Side chains at the interface of a minibinder and an Impact domain

The surface this minibinder covers is made mostly of two loops, with a few residues from neighboring strands and helices around them. It offers a mixture of charged side chains, hydrophobic side chains and glycines that leave the backbone exposed. It belongs to the Impact N-terminal domain-containing protein from Facklamia, and the 65-residue binder lays two helices against it.

Target sequence: MLKRFISVQEGTASQTLIKQSSFFCHLKMTLTVEEADAFIRQTKRQYTGHTNCSAYIVGNSGEFQRARDNGEPSGSGGLPILETLKQYHLSNVTAVVSRKFGGQLLGIPGLKRAYGGAVNKAILELGLAEWRLQTQISCHIPYHFVNQVDQAIHETDWIFLENIDYLEQVCLTCFVTHEDLDSFLTLLKDLTNGQVEFAQGDQRYVPYPLSDSLTSS

Starting binder sequence: EKLTLKELKLQYEEFVAYYNSIEEYLEDGSTDEEDFEDFLIMLDRFKKATKKFIKDFKQYIKDNQ

Modelled complex:
Amino acid sequence: MLKRFISVQEGTASQTLIKQSSFFCHLKMTLTVEEADAFIRQTKRQYTGHTNCSAYIVGNSGEFQRARDNGEPSGSGGLPILETLKQYHLSNVTAVVSRKFGGQLLGIPGLKRAYGGAVNKAILELGLAEWRLQTQISCHIPYHFVNQVDQAIHETDWIFLENIDYLEQVCLTCFVTHEDLDSFLTLLKDLTNGQVEFAQGDQRYVPYPLSDSLTSS
Amino acid sequence: EKLTLKELKLQYEEFVAYYNSIEEYLEDGSTDEEDFEDFLIMLDRFKKATKKFIKDFKQYIKDNQ
């Protein structure tokens, strides 16, 4: 599994109206062809009566790419979507653009601009993210450490606190990236004078939103 | 609001693109169900595009007599 990659923040962008046709762009981070296909099918079910053109780029090197026109003229819907995703150099992404036909023909150049533009609008509205592989860590601590541990976690931007359970001991469910795991263990050991107990759980990808300055390079 | 010949030509080109895409599907001979569902959508769009083009061309003739 890749430790990190650049993709989209997920969601549906606001409507674009062009000559009475409405366009909604839906973006999702997808790791496999199966996930991409599932997202496309789900969107088609939610947007019946629309054309749902789509494209995806998936795989560790983006080796699985596809564009579908879903009843638009060949090359007029899916390909513009795919080209826009490539312009942003994205990995592990699926885009679907749902169009409700407004009764007016746009012409082939108009269709290409509409589909590509809808993707571009969605990326500008929803944003990009660096998706980082995280590991779940359950931390069991005595009650008297809770406030300082909680404060320390909230003062970081690299520890995600999912849940706190108040049992015989306090159990904090956290997620940290692989690169931060040793620093996290050290931090909690220091704060609790070595009285923390850890259990490692499952892995997931979590989006870290990109600022206007996408990289320090 | 009046249609121009340039705009009618753009409509015609889109209409022809649907026709060409229909021919591509038939030549491919795909038996994939998803391809068939897309083909049915394309046929409906071709029908609507033809009707729209005919309606707009009649209006263009009327507006320019």
């Amino acid at each position: 599994m890749l430790k990190r990659f650049i993709s989209v923040q997920e969601g549906t962008a606001s409507q674009t109206l062009i000559k009475q046709s409405s366009f909604f762009c839906h973006l999702k981070m997808t790791l496999t062809v199966e996930e991409a296909d599932a997202f496309i099918r789900q969107t088609k079910r939610q947007y019946t009566g629309h054309t749902n053109c789509s494209a995806y780029i998936v795989g560790n090197s983006g080796e699985f790419q596809r564009a579908r026109d879903n009843g638009e003229p060949s090359g007029s819907g899916g390909l513009p979507i795919l080209e826009t995703l490539k312009q942003y150099h994205l990995s592990n992404v699926t885009a679907v653009v749902s169009r409700k036909f407004g009764g007016q023909l746009l012409g082939i150049p108009g269709l290409k601009r509409a589909y590509g533009g809808a993707v571009n609008k969605a990326i500008l509205e929803l944003g990009l993210a660096e998706w980082r592989l995280q590991t779940q860590i359950s931390c069991h601590i005595p009650y008297h450490f809770v406030n300082q541990v909680d404060q320390a976690i909230h003062e970081t931007d690299w520890i995600f606190l999912e849940n706190i359970d108040y049992l015989e001991q306090v159990c904090l469910t956290c997620f940290v990236t692989h690169e931060d795991l040793d620093s996290f263990l050290t931090l909690l050991k220091d704060l609790t004078n070595g009285q923390v107990e850890f259990a490692q759980g499952d892995q997931r990808y979590v989006p870290y939103p990109l600022s206007d300055s996408l990289t320090s390079s | 609001e009046k249609l121009t010949l340039k705009e009618l030509k753009l409509q015609y080109e889109e209409f022809v693109a649907y026709y060409n895409s229909i021919e591509e599907y038939l030549e491919d001979g795909s038996t994939d169900e998803e391809d068939f569902e897309d083909f049915l959508i394309m046929l409906d769009r071709f029908k609507k595009a033809t009707k729209k083009f005919i309606k707009d061309f009649k209006q263009y003739i009327k507006d320019n007599q």

Each candidate below carries one mutation and is compared with the template, meaning the best design so far. Every structure here is a prediction, and every statement about binding is drawn from those predictions, with nothing measured.

The first candidate, S21L, ranks far lower than the starting design. Ser21, on the binder's first helix, hydrogen bonds to the backbone of target Ser74. With leucine there, the model cannot place the binder with confidence. Leucine has no hydroxyl and needs much more room, so it probably both removes the bond and crowds the loop.

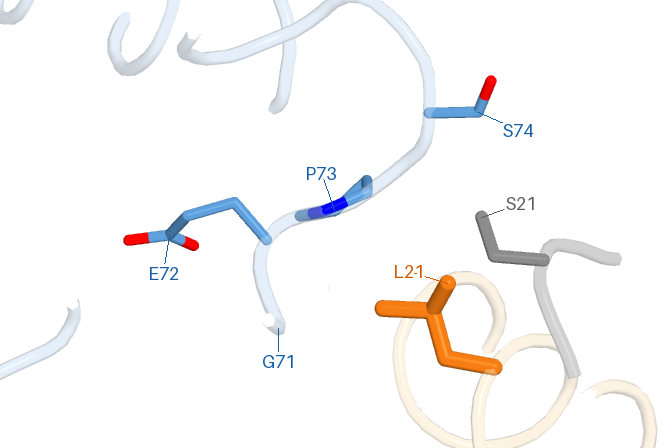
S21L is shown near target Gly71, Glu72, Pro73 and Ser74, with the old side chain in gray, the new one in orange and target residues in blue. Here and below, any dashes link polar atoms that lie close in one sampled model; the discussion ignores those that don't recur across predictions.

With K52H, on the second helix, predicted binding is stronger. Lys52 lies against target Gly103, Gln104 and Leu105. Histidine instead rests on target Phe101 and Gly103 and adds a hydrogen bond to the Gly103 backbone. A compact ring with polar nitrogens plausibly suits a spot where an aromatic side chain sits beside exposed backbone. This candidate becomes the template, and His52 is carried forward.

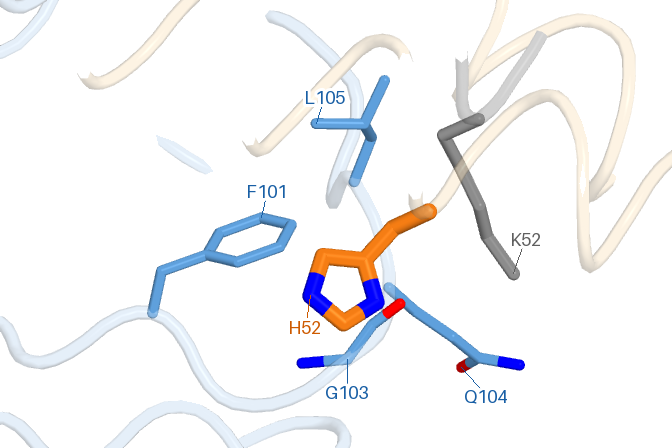
K52H is shown with target Phe101, Gly103, Gln104 and Leu105.

D38Q is expected to hurt. Asp38, on the binder's second helix, forms a salt bridge with target Arg68 and both touches and hydrogen bonds to target Asn70. Glutamine, longer and neutral, keeps only the touch. Nearby, binder Glu34 and Asp35 lose their contacts with Arg68, and binder Ile41 leaves Asn70, which suggests that the whole patch loosens.

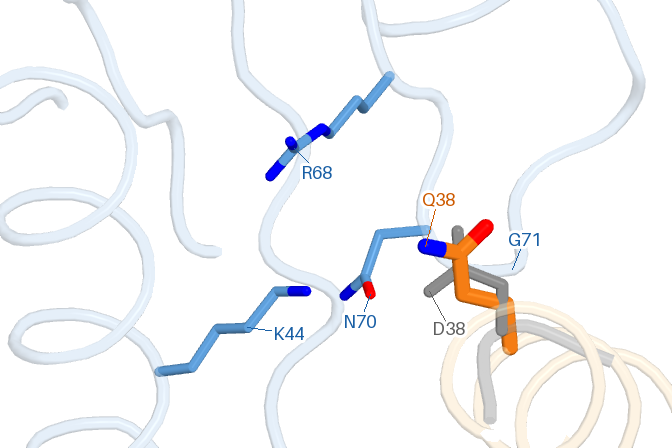
D38Q is shown among target Lys44, Arg68, Asn70 and Gly71.

The Y18S candidate is less likely to bind, by the model. Tyr18 reaches from the first helix to lie on target Glu72 and Pro73, with a hydrogen bond to Glu72. Serine also has a hydroxyl, but it is so short that it only grazes Pro73. Binder Phe15 and Ala49 pick up contacts with target Leu105 and Phe101, respectively, while binder Glu34 and Asp35 lose target Arg68. The reach and broad face of the ring seem to be what is missed.

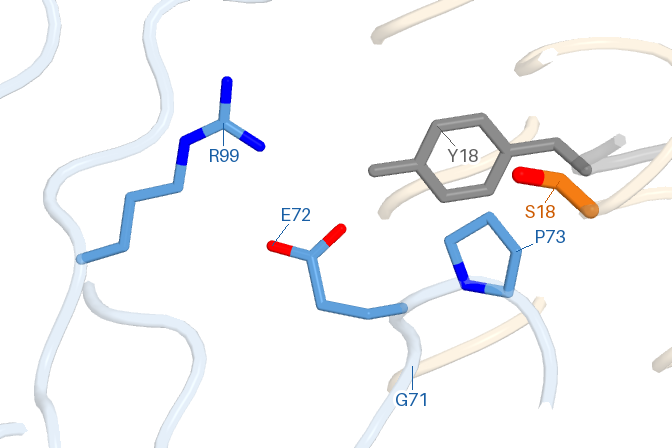
Y18S is shown beside target Gly71, Glu72, Pro73 and Arg99.

D35E is predicted to be harmless, with no gain either, so the template stays. Asp35, early in the second helix, has a salt bridge to target Arg68. Glutamate keeps the charge but finds no lasting partner, and binder Glu34 no longer rests on that arginine. This particular bridge appears dispensable, perhaps because binder Asp38 also pairs with Arg68.

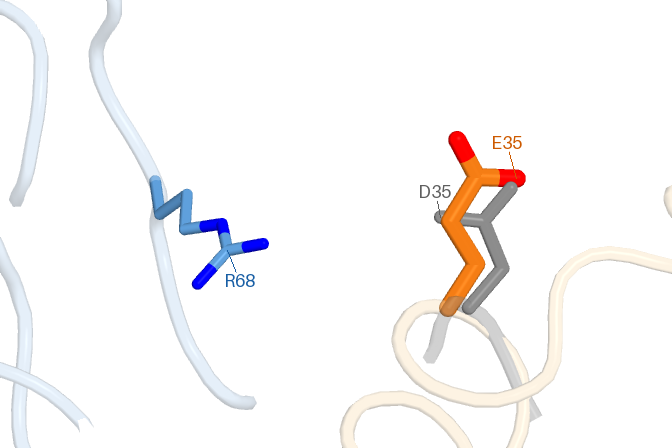
D35E is shown with target Arg68.

Predicted binding is weaker with D38N. Asparagine is nearly the same shape as aspartate, and it preserves both the packing and the hydrogen bond with target Asn70. What goes is the salt bridge to target Arg68, along with the contacts that binder Glu34 and Asp35 make there. So close a substitution points to the charge as useful in this arrangement.

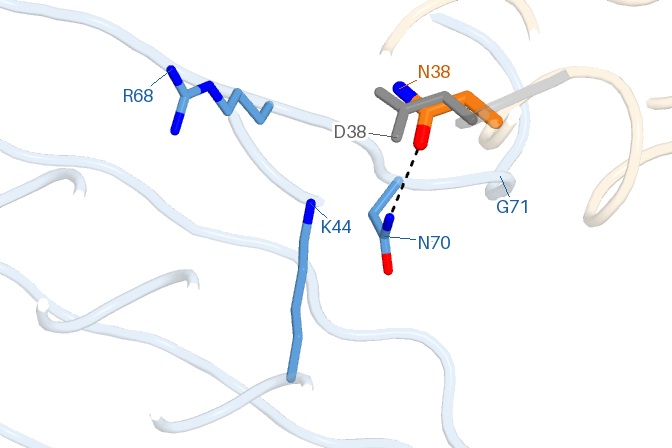
D38N is shown near target Lys44, Arg68, Asn70 and Gly71.

E24L ranks lower than the template. Glu24, on the first helix, only brushes target Ser74 in the template, and leucine makes no consistent contact at all. So small a change in contacts does not explain the result, though a hydrophobic side chain may be a poor match for this polar edge.

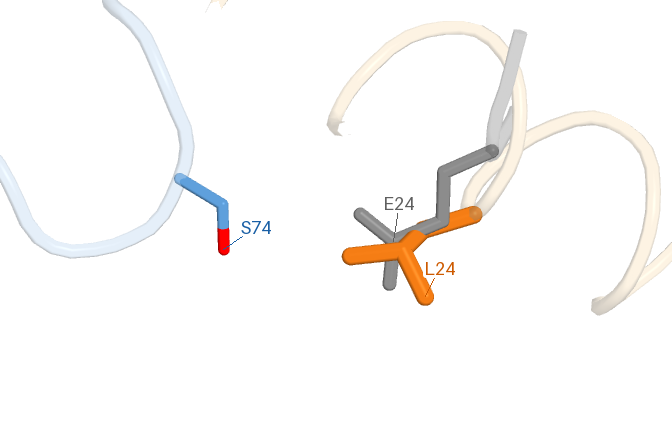
E24L is shown next to target Ser74.

D38W is predicted to be very harmful. In place of the small aspartate that engages target Arg68 and Asn70, the binder now carries the largest side chain of all, and no reliable arrangement of the complex emerges. The likely reason is that an indole ring cannot fit where the second helix meets the target.

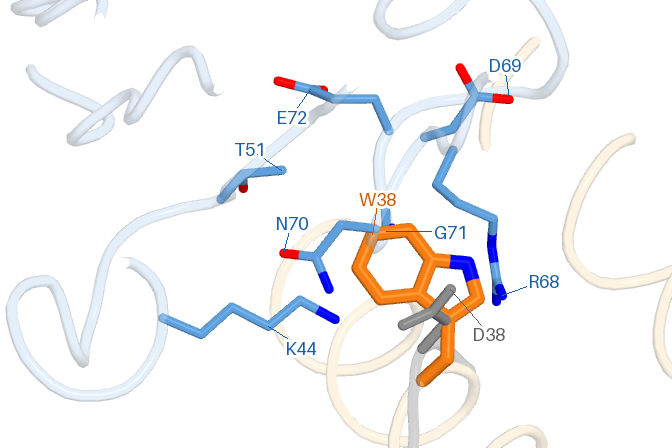
The D38W variant is laid onto the template's pose, with target residues including Lys44, Arg68, Asn70 and Gly71.

E24Q leaves the ranking about where it was, and the template keeps Glu24. Like leucine, glutamine gives up the faint contact with target Ser74, so that contact is unlikely to matter much. Taken together, the two mutations suggest that this position prefers a polar side chain but does not need a charge.

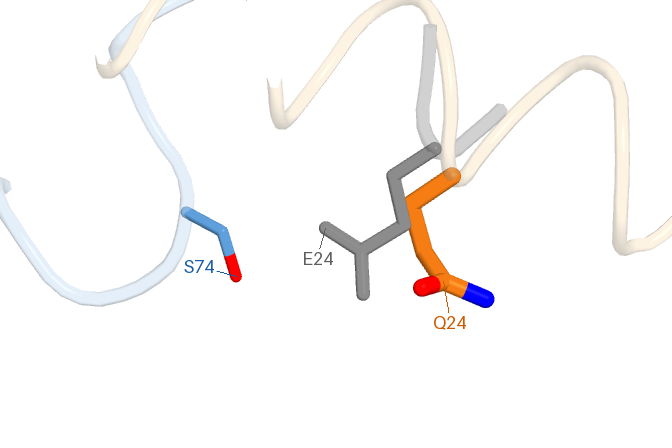
E24Q is shown with target Ser74.

A49W is expected to hurt binding. Ala49, on the second helix, sits against target Leu105. Tryptophan touches both Leu105 and target Phe101, but binder Arg45 loses its own contact with Phe101. The large ring may be competing with a neighbor for the same surface, so reaching more hydrophobic residues does not by itself improve a design.

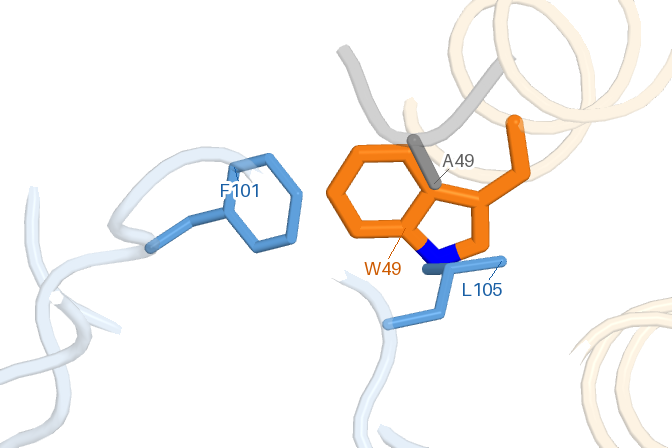
A49W is shown beside target Phe101 and Leu105.

The L10Y candidate ranks lower. Leu10, on the first helix, makes only glancing contact with target Gly107, and tyrosine does the same. The interface contacts offer no explanation for the drop.

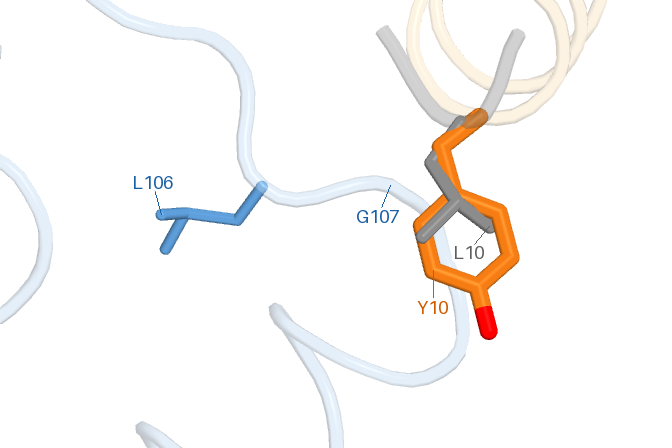
L10Y is shown near target Leu106 and Gly107.

E14R makes predicted binding weaker. Glu14, on the first helix, nestles against target Leu105, Gly107, Ile108 and Leu111 and hydrogen bonds to the backbone of target Leu106 and Gly107, although it lies near the like charge of target Glu72. Arginine keeps only the bond to Leu106 and meets a like charge of its own in target Arg99. Binder Asp32 and Asp35 gain salt bridges to target Arg66, but binder Tyr18 lets go of Glu72. A carboxylate is a good acceptor for backbone NH groups, which may be why glutamate fits this loop better.

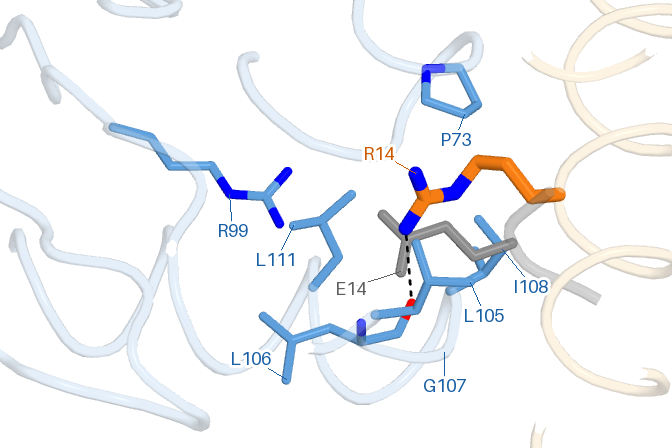
E14R is shown with target residues including Arg99, Leu105, Leu106, Gly107 and Ile108.

With D38T, predicted binding is essentially unchanged, and the template keeps Asp38. Threonine has no salt bridge to target Arg68 and scarcely reaches target Asn70, but contacts shift elsewhere. Binder Tyr18 trades target Glu72 for a hydrogen bond to target Arg99 and contact with target Leu105. Binder Ile41 gains target Gly49, and binder Ser21 loses its hydrogen bond. The new contacts may offset the losses, so a negative charge at position 38 is apparently not essential in every pose.

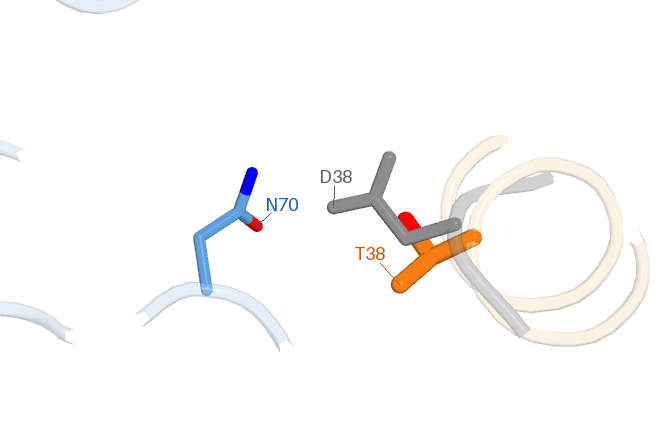
D38T is shown beside target Asn70, with the old binder laid onto the new pose.

I41L ranks about level with the template and is not kept. On the second helix, either isomer lies against target Asn70 and Gly71, so the exact branching seems unimportant. The salt bridge between binder Arg45 and target Glu72 disappears in this candidate without an evident cost.

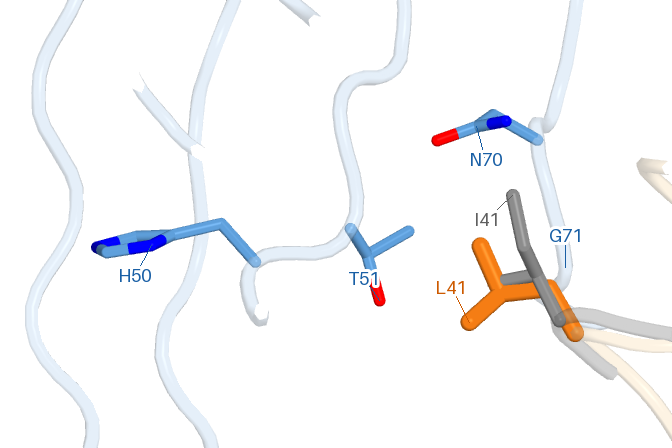
I41L is shown among target His50, Thr51, Asn70 and Gly71.

E14S is predicted to be harmful. Serine only skims target Leu105 and Gly107, and it makes neither of the backbone hydrogen bonds that glutamate does. Binder Arg45 also loses its bridge to target Glu72. Polarity alone seems insufficient here, presumably because the side chain has to be long enough to reach the loop.

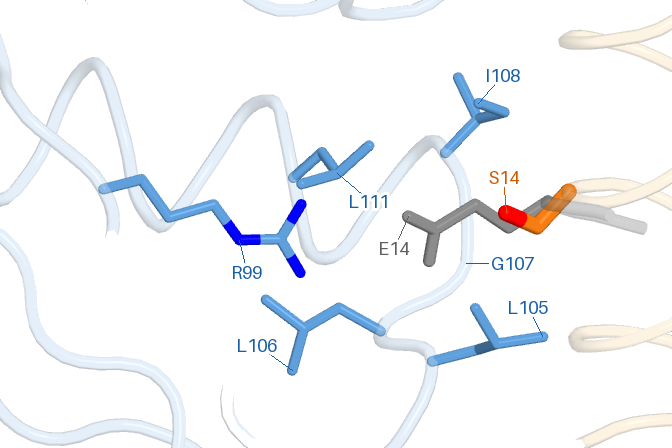
E14S is shown with target residues including Leu105, Leu106, Gly107 and Ile108.

By the model, E14L is less likely to bind than the template. Leucine retains packing against target Leu105 and Ile108, but its side chain cannot hydrogen bond to the backbone. Farther away, binder Glu34 slips off target Arg68, and binder His52 no longer rests on target Gly103. With arginine, serine and leucine all falling short, glutamate's advantage probably lies in combining reach with a hydrogen bond acceptor.

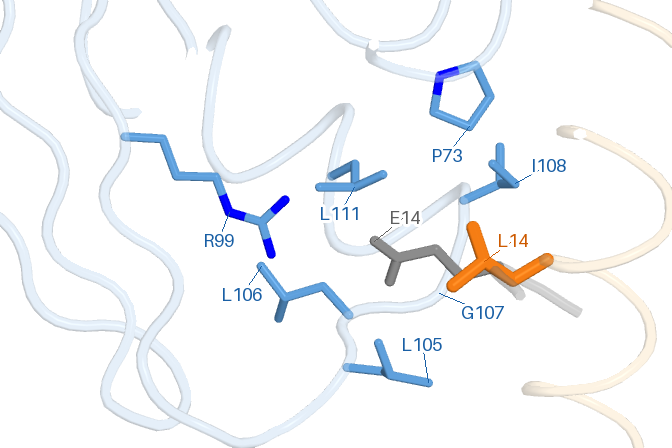
E14L is shown near target residues including Pro73, Leu105, Gly107 and Ile108.

With R45N, predicted binding is much stronger. Arg45, on the second helix, hydrogen bonds to target Thr51, lies on target Phe101 and forms a salt bridge with target Glu72, but it also brings positive charge close to target Arg99. Asparagine keeps the Thr51 and Phe101 contacts and adds a hydrogen bond to the backbone of target Gly71. The salt bridge goes, as does binder Ile41's contact with target Asn70. Relief from repulsion and the new backbone bond probably outweigh those losses, though this mutation cannot separate the two effects. The candidate becomes the template.

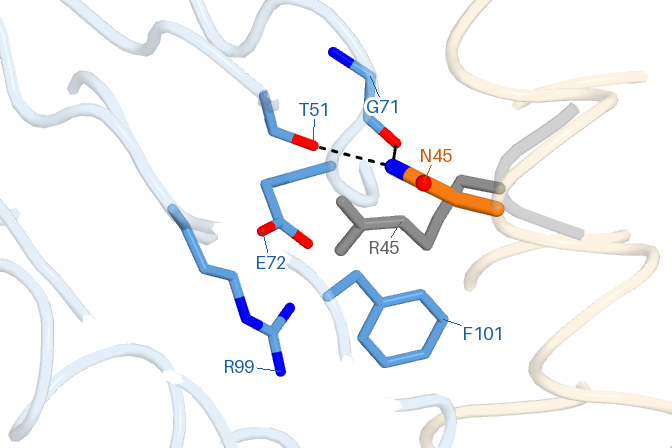
R45N is shown with target Thr51, Gly71, Glu72, Arg99 and Phe101.

The best design of the series is K52H/R45N. It ranks far higher than the starting design, and its interface is predicted with confidence.

Final binder sequence: EKLTLKELKLQYEEFVAYYNSIEEYLEDGSTDEEDFEDFLIMLDNFKKATKHFIKDFKQYIKDNQ

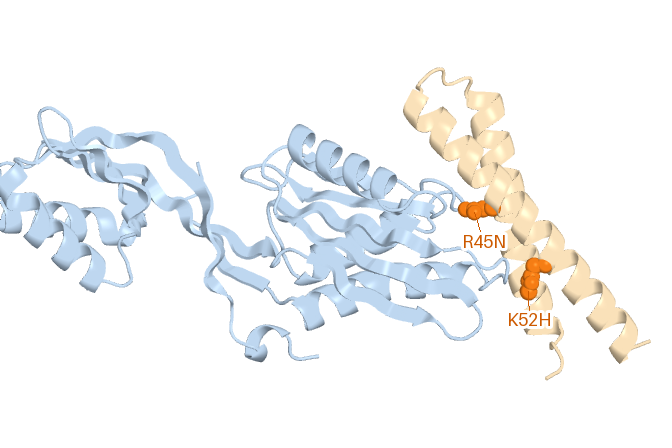
The final complex is shown with the target in pale blue, the binder in pale orange, and binder Asn45 and His52 as orange spheres.

For this target, the predictions favor side chains that hydrogen bond to exposed loop backbone and are sized to reach it without crowding. On the binder's first helix, that means glutamate at 14 for target Leu106 and Gly107, and a small serine at 21 for target Ser74, with tyrosine at 18 spanning target Glu72 and Pro73. On the second helix, it means a neutral asparagine at 45 for target Thr51 and Gly71, and histidine at 52 beside target Gly103. Aspartate at 38 suits target Arg68 and Asn70, although threonine does about as well with rearranged contacts, and alanine is enough at 49, facing target Phe101 and Leu105.

The predictions leave room for conservative changes at binder positions 35 and 41, and at 24 if it stays polar. They weigh against bulky replacements at 21, 38 and 49, neutral amides at 38, tyrosine at 10, shortening the side chains at 14 and 18, and placing a positive charge close to target Arg99.